Designing a nanobody against a Methanobacterium response regulator receiver protein

The target was a response regulator receiver protein from Methanobacterium, possibly a single domain of it.

Target sequence: MSIEPIKVLMIEDNRGDYQLILKLLEKSENAQFELVHSPRLKSGVELLENNSFDVILLDLGLPDSNGLDSFNVILKKHPEIPTIILTGLANEETGIQAIKYGAQDYLVKGEFNGKLLVRAIQYAIERKKLEGLFVY

Starting nanobody, numbered sequentially along the chain: EVQLVESGGGLVQPGGSLRLSCTTSTSISKFQVVGWYRQAPGKQRELVASIYRSGITQYADSMKGRFTISRDNARNTVFLEMNNLTTEDTAVYYCNAISYYYYDGDYDYWGQGTQVTVSS

Predicted starting complex, target first:
Amino acid sequence: MSIEPIKVLMIEDNRGDYQLILKLLEKSENAQFELVHSPRLKSGVELLENNSFDVILLDLGLPDSNGLDSFNVILKKHPEIPTIILTGLANEETGIQAIKYGAQDYLVKGEFNGKLLVRAIQYAIERKKLEGLFVY
Amino acid sequence: EVQLVESGGGLVQPGGSLRLSCTTSTSISKFQVVGWYRQAPGKQRELVASIYRSGITQYADSMKGRFTISRDNARNTVFLEMNNLTTEDTAVYYCNAISYYYYDGDYDYWGQGTQVTVSS
Repeated sequence: MSIEPIKVLMIEDNRGDYQLILKLLEKSENAQFELVHSPRLKSGVELLENNSFDVILLDLGLPDSNGLDSFNVILKKHPEIPTIILTGLANEETGIQAIKYGAQDYLVKGEFNGKLLVRAIQYAIERKKLEGLFVY
Repeated sequence: EVQLVESGGGLVQPGGSLRLSCTTSTSISKFQVVGWYRQAPGKQRELVASIYRSGITQYADSMKGRFTISRDNARNTVFLEMNNLTTEDTAVYYCNAISYYYYDGDYDYWGQGTQVTVSS
């Protein structure tokens, strides 16, 4: 019996970073993932509107939007989907600010391994489910 | 060794249609994503369309409504149906497939390309 994969949308303009994340996720022994890549914010929003995703990995340095503006677009349109921020070292403070505005986590590219990535994804999904229960 | 073979390119008039095929030497269901890229002379290779293992599809903005990616798992083939072609669609079209194996090795596979020429 196959387990339905966790659907991840990665909004990231660098194809190499997409390939790295895919490689890290495919090494997971206890969960299966489908990593969908959008190189631009606009096409990423279109994918969210037409498909179901469990979590978003959002790079803040996109060519068609910058910084927290990218996250604010996602949050306004799809607040129900947990978002994890991907950032470079130079932008770590912006990643921390995104947490204050409702992102589920941030990760610094080059500073995490597959176990940390998988854990961050699974925790973000679980935390978002718990937030939904508290709306009553 | 994974091989991707493109076919279906050729010369077509503006407004015409073509169907490209990419046949893989291994089961197509083993790839995380299969897609089409194109490269016009003097330009960078750009994404045209992708299809993921679950069937999710993605298209570049310039292809909106004109191109359709689909697959036939039984025949290990991914198709690109191209309609309402213009001279700006003239390019070499490449099939790309991504798979990560247990061992590190080739994981980003490319075909040799098929020429599409749109000319009046």

All structures here were computed rather than measured, so every effect on binding is a prediction.

Round 1 introduced I56L/N96D into the starting nanobody, the initial template. In CDR2, I56 had rested against target V36, N51 and F53, while N96 in CDR3 had hydrogen-bonded to target R15. The binder carrying this pair was predicted to underperform the template by a wide margin. It could not be placed reliably on the target, so its contacts were unknown. Aspartate might seem a natural partner for arginine, and leucine a mild replacement for isoleucine, but at least one apparently fitted poorly.

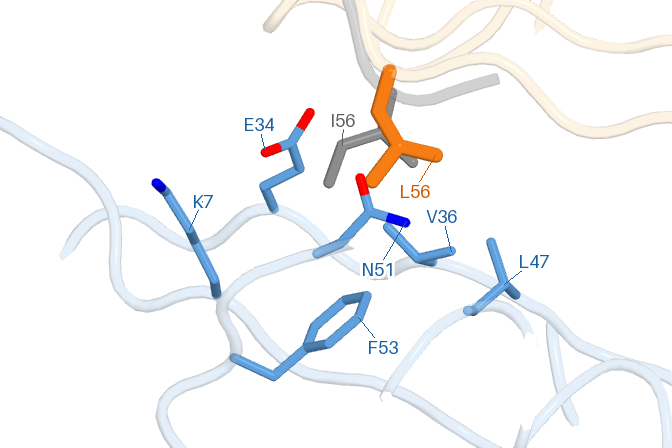
I56L is shown near target V36, N51 and F53, with the old side chain gray, the new one orange and target residues blue. Each close-up shows one of several predicted models, with close polar atoms joined by dashes; only those that persist from model to model count as bonds in the text.

Round 2 tested S54A/Y107N. S54 in CDR2 had hydrogen-bonded to target E34 through both backbone and side chain, and Y107 in CDR3 had grazed target Q19. The variant's predicted affinity was much lower than the template's. No dependable binding mode emerged. Losing the serine hydroxyl could have loosened the hold on target E34, although Y107N may also have contributed.

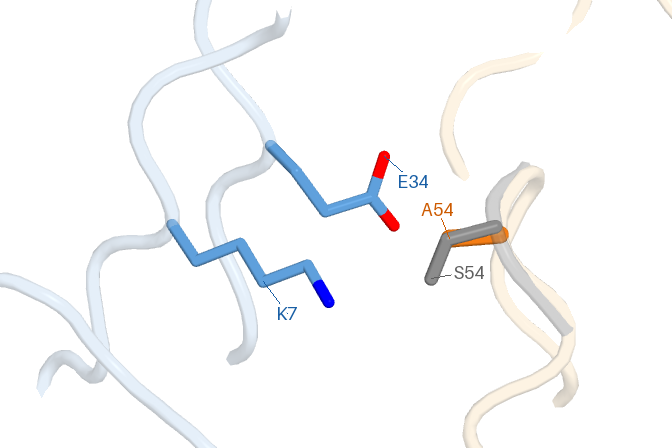
S54A is shown beside target K7 and E34.

Round 3 made I98L/D108Y in CDR3. I98 had lightly contacted target R15, Y18, Q19 and L22, while D108 had formed a salt bridge with R15 and a hydrogen bond with Q19 on that same helix. The computed affinity trailed far behind the template's. The variant's placement was uncertain, but tyrosine is bulky and uncharged and could not have preserved the salt bridge.

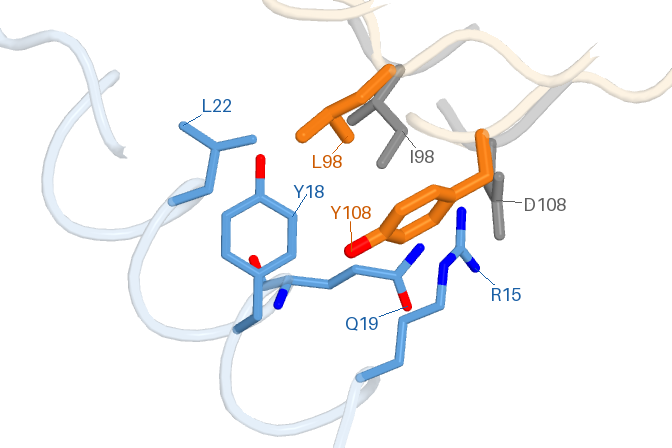
I98L/D108Y is overlaid on the template's pose, near target R15, Y18, Q19 and L22.

Round 4 tried Q32K/D106V. Q32 in CDR1 had lain against target L22 and E26, hydrogen-bonding to the latter, while D106 in CDR3 had lacked a consistent partner. The pair strengthened predicted binding, and this variant became the template. K32 formed a salt bridge with target E26, and V106 settled against target Q19, L22 and K23. Lysine probably suited the glutamate's negative charge, while valine could cover the leucine and the nonpolar stretches of its neighbors. Either substitution, or both, could have supplied the gain.

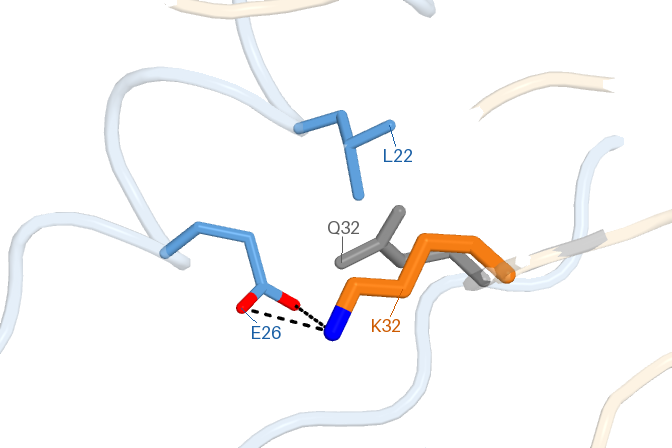
Q32K is shown with target L22 and E26.

Round 5 changed CDR2 with S54T/Y59F. S54 had hydrogen-bonded to target E34, and Y59 had brushed target S43. Following these substitutions, the nanobody was expected to bind more weakly. T54 touched target E34 and kept a side-chain hydrogen bond but lost the backbone one, while F59 remained marginal. Binder Q58 also lost a hydrogen bond to target S38. Threonine's extra methyl group may have nudged the loop out of alignment with the target strand.

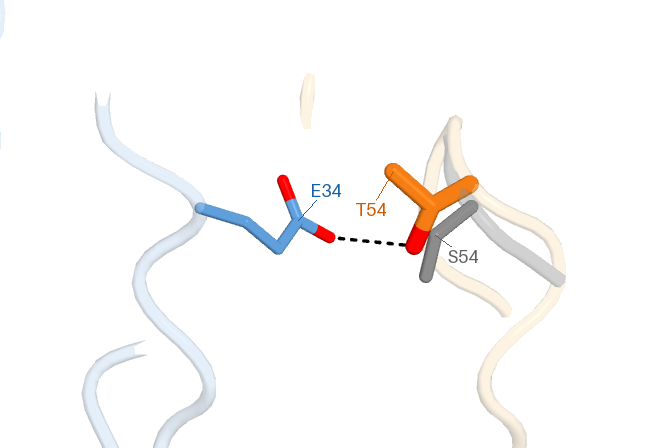
S54T is shown next to target E34.

Round 6 introduced N96F/D108P. Both original residues had engaged target R15, N96 by a hydrogen bond and D108 by a salt bridge, and D108 had also bonded to target Q19. The predicted effect on binding was strongly unfavorable. No convincing complex was obtained. Neither new side chain could replace those polar bonds, and proline may also have distorted CDR3.

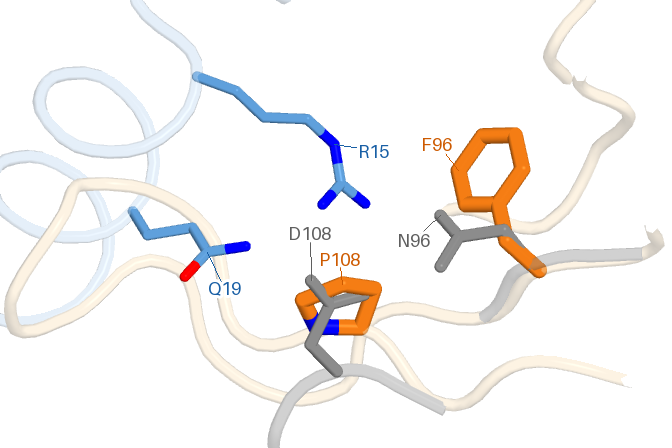
N96F/D108P is superimposed on the template's pose beside target R15 and Q19.

Round 7 tested N96T/I98F. N96 had bonded to target R15, and I98 in this template had leaned on target Y18. The resulting binder fell far short of the template in predicted binding. Its position on the target was unresolved. Threonine may have been too short to reach the arginine, or phenylalanine too large for the space beside the helix.

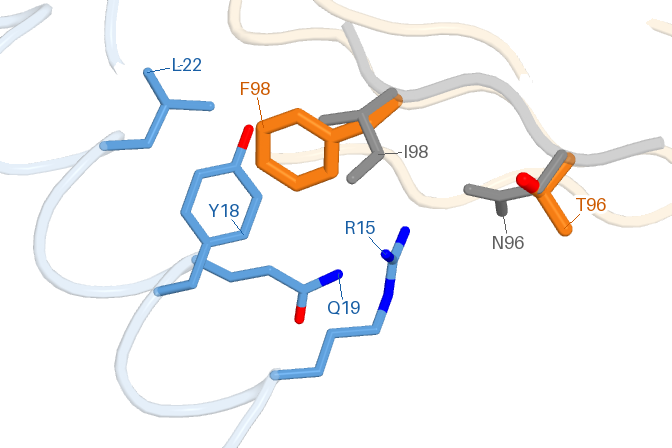
N96T/I98F is shown with target R15, Y18, Q19 and L22.

Round 8 made Q58F/D108T. Q58 in CDR2 had hydrogen-bonded to target S38 and the H37 backbone and contacted target L47, while D108 had held target R15 and Q19. Modeled affinity was lower than the template's. F58 lay against target P39 and S43 instead, T108 only skimmed its former partners, and binder V106 lost its contact with target Q19. The new aromatic contact apparently did not compensate for the missing polar bonds.

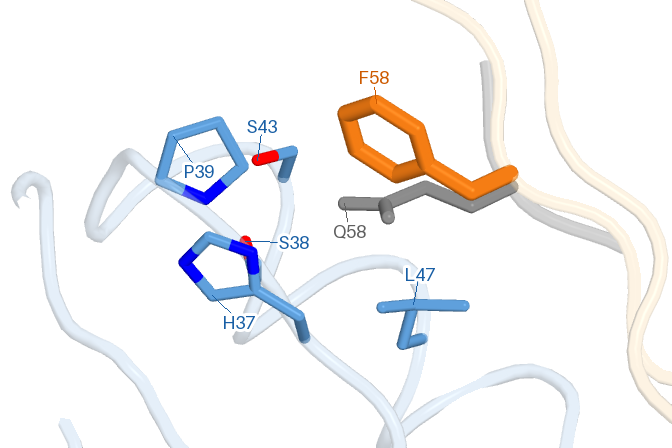
Q58F is shown among target H37, S38, P39, S43 and L47.

Round 9 tried Y52N/R53L in CDR2. Y52 had covered target V36 and hydrogen-bonded to the target H37 backbone, while the backbone of R53 had bonded to target E34. The affinity predicted for this pair lagged far behind the template's. No trustworthy arrangement was found. Asparagine probably lacked the reach and surface that let tyrosine serve both roles, though R53L was not tested alone.

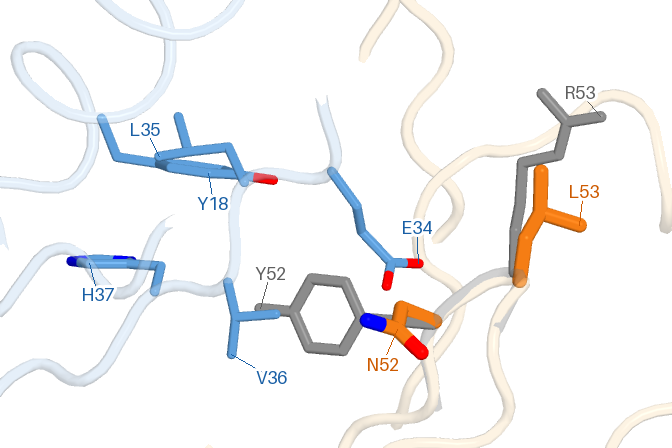
Y52N/R53L is laid over the template's pose near target E34, V36 and H37.

Round 10 introduced R53E/I98R. R53 had made its backbone bond to target E34, and I98 had rested on target Y18. These substitutions greatly weakened predicted binding. E53 kept the backbone bond, and R98 touched and hydrogen-bonded to target Y18. However, E53 put a negative charge near target E34, and R98 a positive charge near target R15. Hydrogen bonds from binder N96 to target R15 and binder Q58 to target S38 also disappeared. Repulsion plausibly outweighed the added bond.

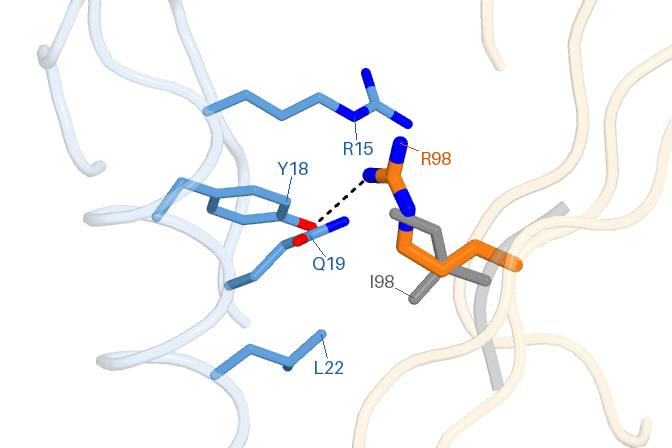
I98R is shown beside target R15, Y18, Q19 and L22.

Round 11 tested Y52M/I56K. Y52 had engaged target V36 and the H37 backbone, and I56 had sat against target V36, N51 and F53. After the change, the nanobody was predicted to bind far more weakly. Its contacts could not be assigned with confidence. Methionine lacks tyrosine's hydroxyl, and lysine would have brought a charge to a largely nonpolar patch, so either could have been costly.

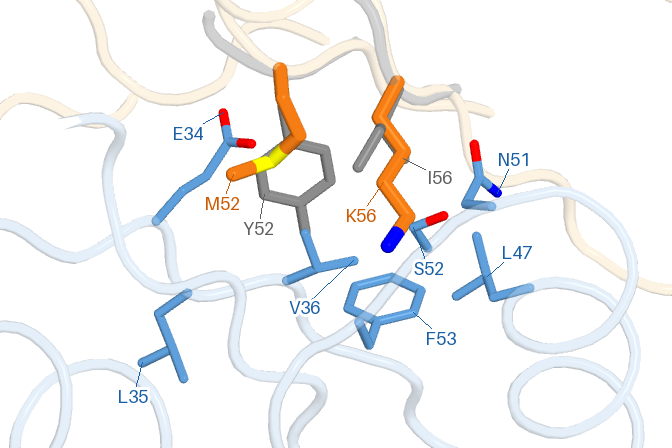
Y52M/I56K is overlaid on the template's pose near target V36, N51 and F53.

Round 12 shortened CDR3 side chains with I98V/D108A. I98 had contacted target Y18, and D108 had bonded to target R15 and Q19. The computed verdict on binding was highly unfavorable. V98 made only glancing contact with target R15 and L22, as did A108 with target R15 and Q19. The smaller residues likely gave up both nonpolar contact and charge pairing along the helix.

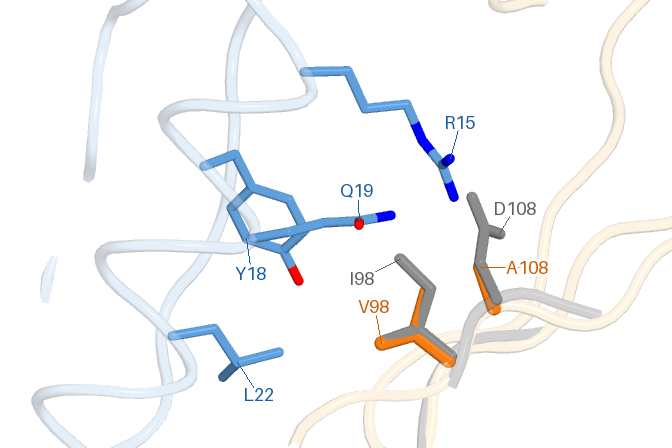
I98V/D108A is shown with target R15, Y18, Q19 and L22.

Round 13 made Y101D/Y102R in CDR3, where neither tyrosine had maintained contact with the target. The binder carrying both was predicted to outperform the template, and it became the new template, retaining Q32K/D106V. Neither D101 nor R102 found a lasting target partner, so the contacts did not explain the gain.

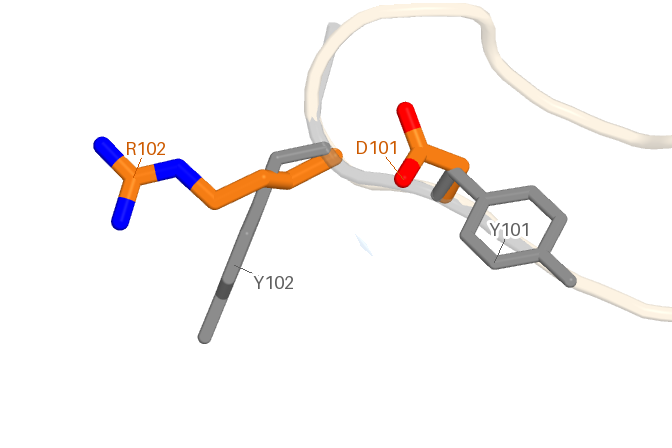
Y101D/Y102R is shown with no target residue near enough to draw.

Round 14 tried V34M/Y107P. Neither V34 in CDR1 nor Y107 in CDR3 had consistently touched the target in this template. The variant's expected affinity was much lower. The new residues also stayed off the target, but the nanobody shifted. Binder K32 no longer rested against target E26, and framework Y37 lost its hydrogen bond to target R15. Binder Y52 gained contact with target E34 but lost its bond to the target H37 backbone. A longer side chain or a constrained backbone may have altered how the binding loops were supported.

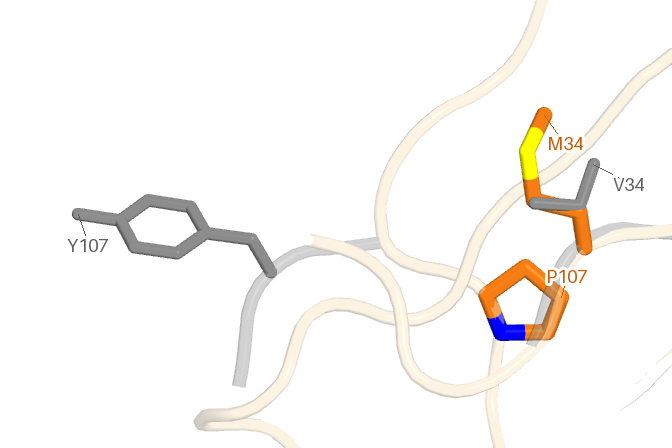
V34M/Y107P is shown with the template overlaid on the variant's pose and no target residue within drawing range.

Round 15 introduced Y52W/Q58Y. Y52 had engaged target V36 and the H37 backbone, while Q58 in this template had hydrogen-bonded to target S43 and touched target L47. The modeled affinity fell far below the template's. No reliable bound position emerged. The larger aromatic side chains may have crowded the interface or misplaced its hydrogen-bonding groups.

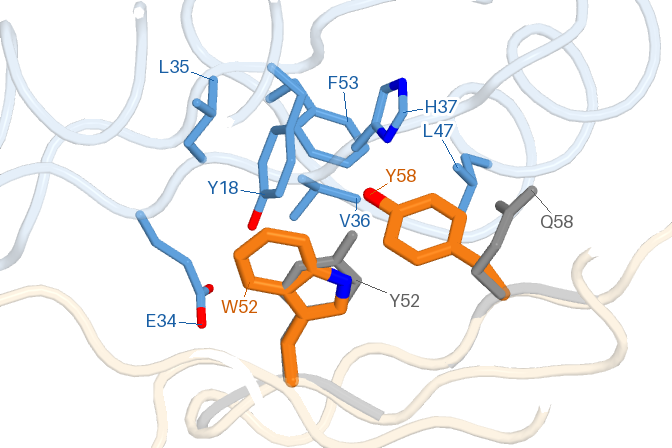
Y52W/Q58Y is superimposed on the template's pose near target V36, H37 and L47.

Round 16 tested S99L/R102Y, at CDR3 positions that had lacked stable target contacts. The pair left predicted binding about unchanged, and the template was kept. L99 found no regular partner, and the restored Y102 only brushed target E29. This suggested that arginine at binder position 102 was dispensable, although S99L could have masked a loss.

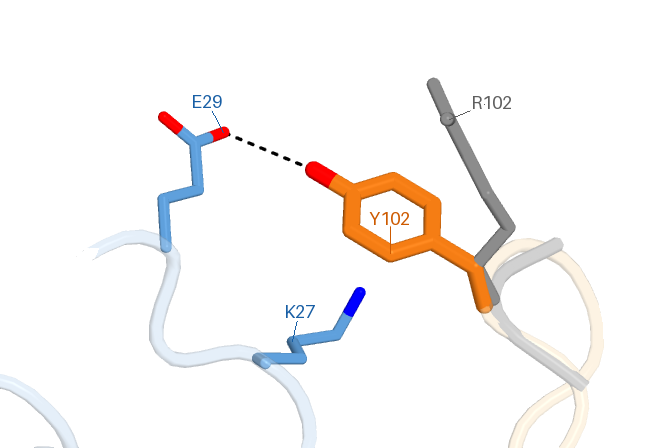
R102Y is shown near target K27 and E29.

Round 17 made I56R/T57A in CDR2. I56 had nestled against target V36, N51 and F53, and T57 had grazed target L47. Following these substitutions, the nanobody was predicted to bind much more weakly. It adopted a different pose, with R56 forming a salt bridge to target E93 and a hydrogen bond to the target A90 backbone, while A57 had no persistent contact. Arginine probably suited the original nonpolar patch poorly, and its new bonds apparently did not make up for leaving it.

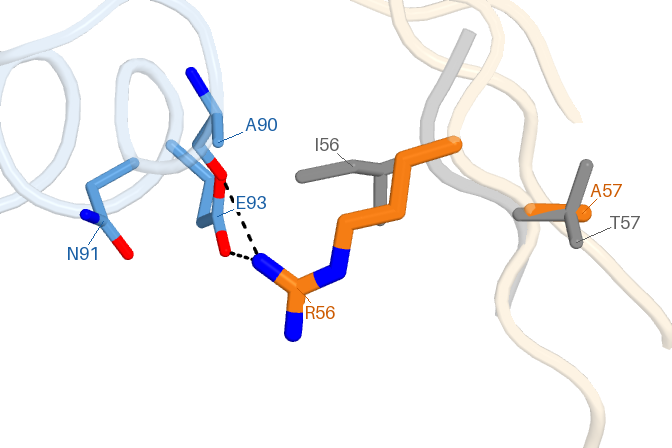
I56R/T57A is shown near target A90, N91 and E93, with the template overlaid on the variant's pose.

The best design overall came from round 13 and carried Q32K/Y101D/Y102R/D106V. It was predicted to bind better than the starting nanobody, and its interface was modeled with confidence.

Final sequence: EVQLVESGGGLVQPGGSLRLSCTTSTSISKFKVVGWYRQAPGKQRELVASIYRSGITQYADSMKGRFTISRDNARNTVFLEMNNLTTEDTAVYYCNAISYDRYDGVYDYWGQGTQVTVSS

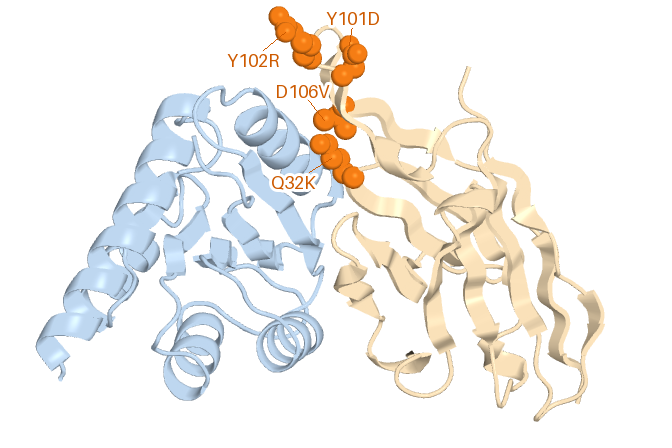
The whole final complex is shown with the target pale blue, the binder pale orange and the Q32K/Y101D/Y102R/D106V side chains as orange spheres.

Along the target helix from R15 to E26, the predictions favored complementary charges at the ends and nonpolar contact between them. Target R15 was met by an acidic binder D108, hydrogen bonds from binder N96 and Y37, and the ring of framework W110. Target E26 was paired with a basic binder K32. Binder I98 covered target Y18, binder V106 covered target Q19, L22 and K23, and binder Y100 lay against target K23 and E26.

Around the target strand from E34 to S38, the predictions favored the original CDR2. That meant tyrosine at binder position 52 for target V36 and the H37 backbone, a small serine at 54 for target E34, isoleucine at 56 for the patch around target F53, and a polar glutamine at 58 for target S43 and L47. In the final model, the framework also contributed binder L47 against target P39 and a salt bridge from binder K64 to target E46, though binder D61 remained near that same negative charge.

The predictions disfavored variants that removed the partners of target R15, put like charges beside target R15 or E34, placed a positive charge at binder position 56, or reshaped binder Y52 or I98. Even substitutions outside the contact surface could disturb the pose. Because all substitutions came in pairs, these preferences for individual positions remained inferences.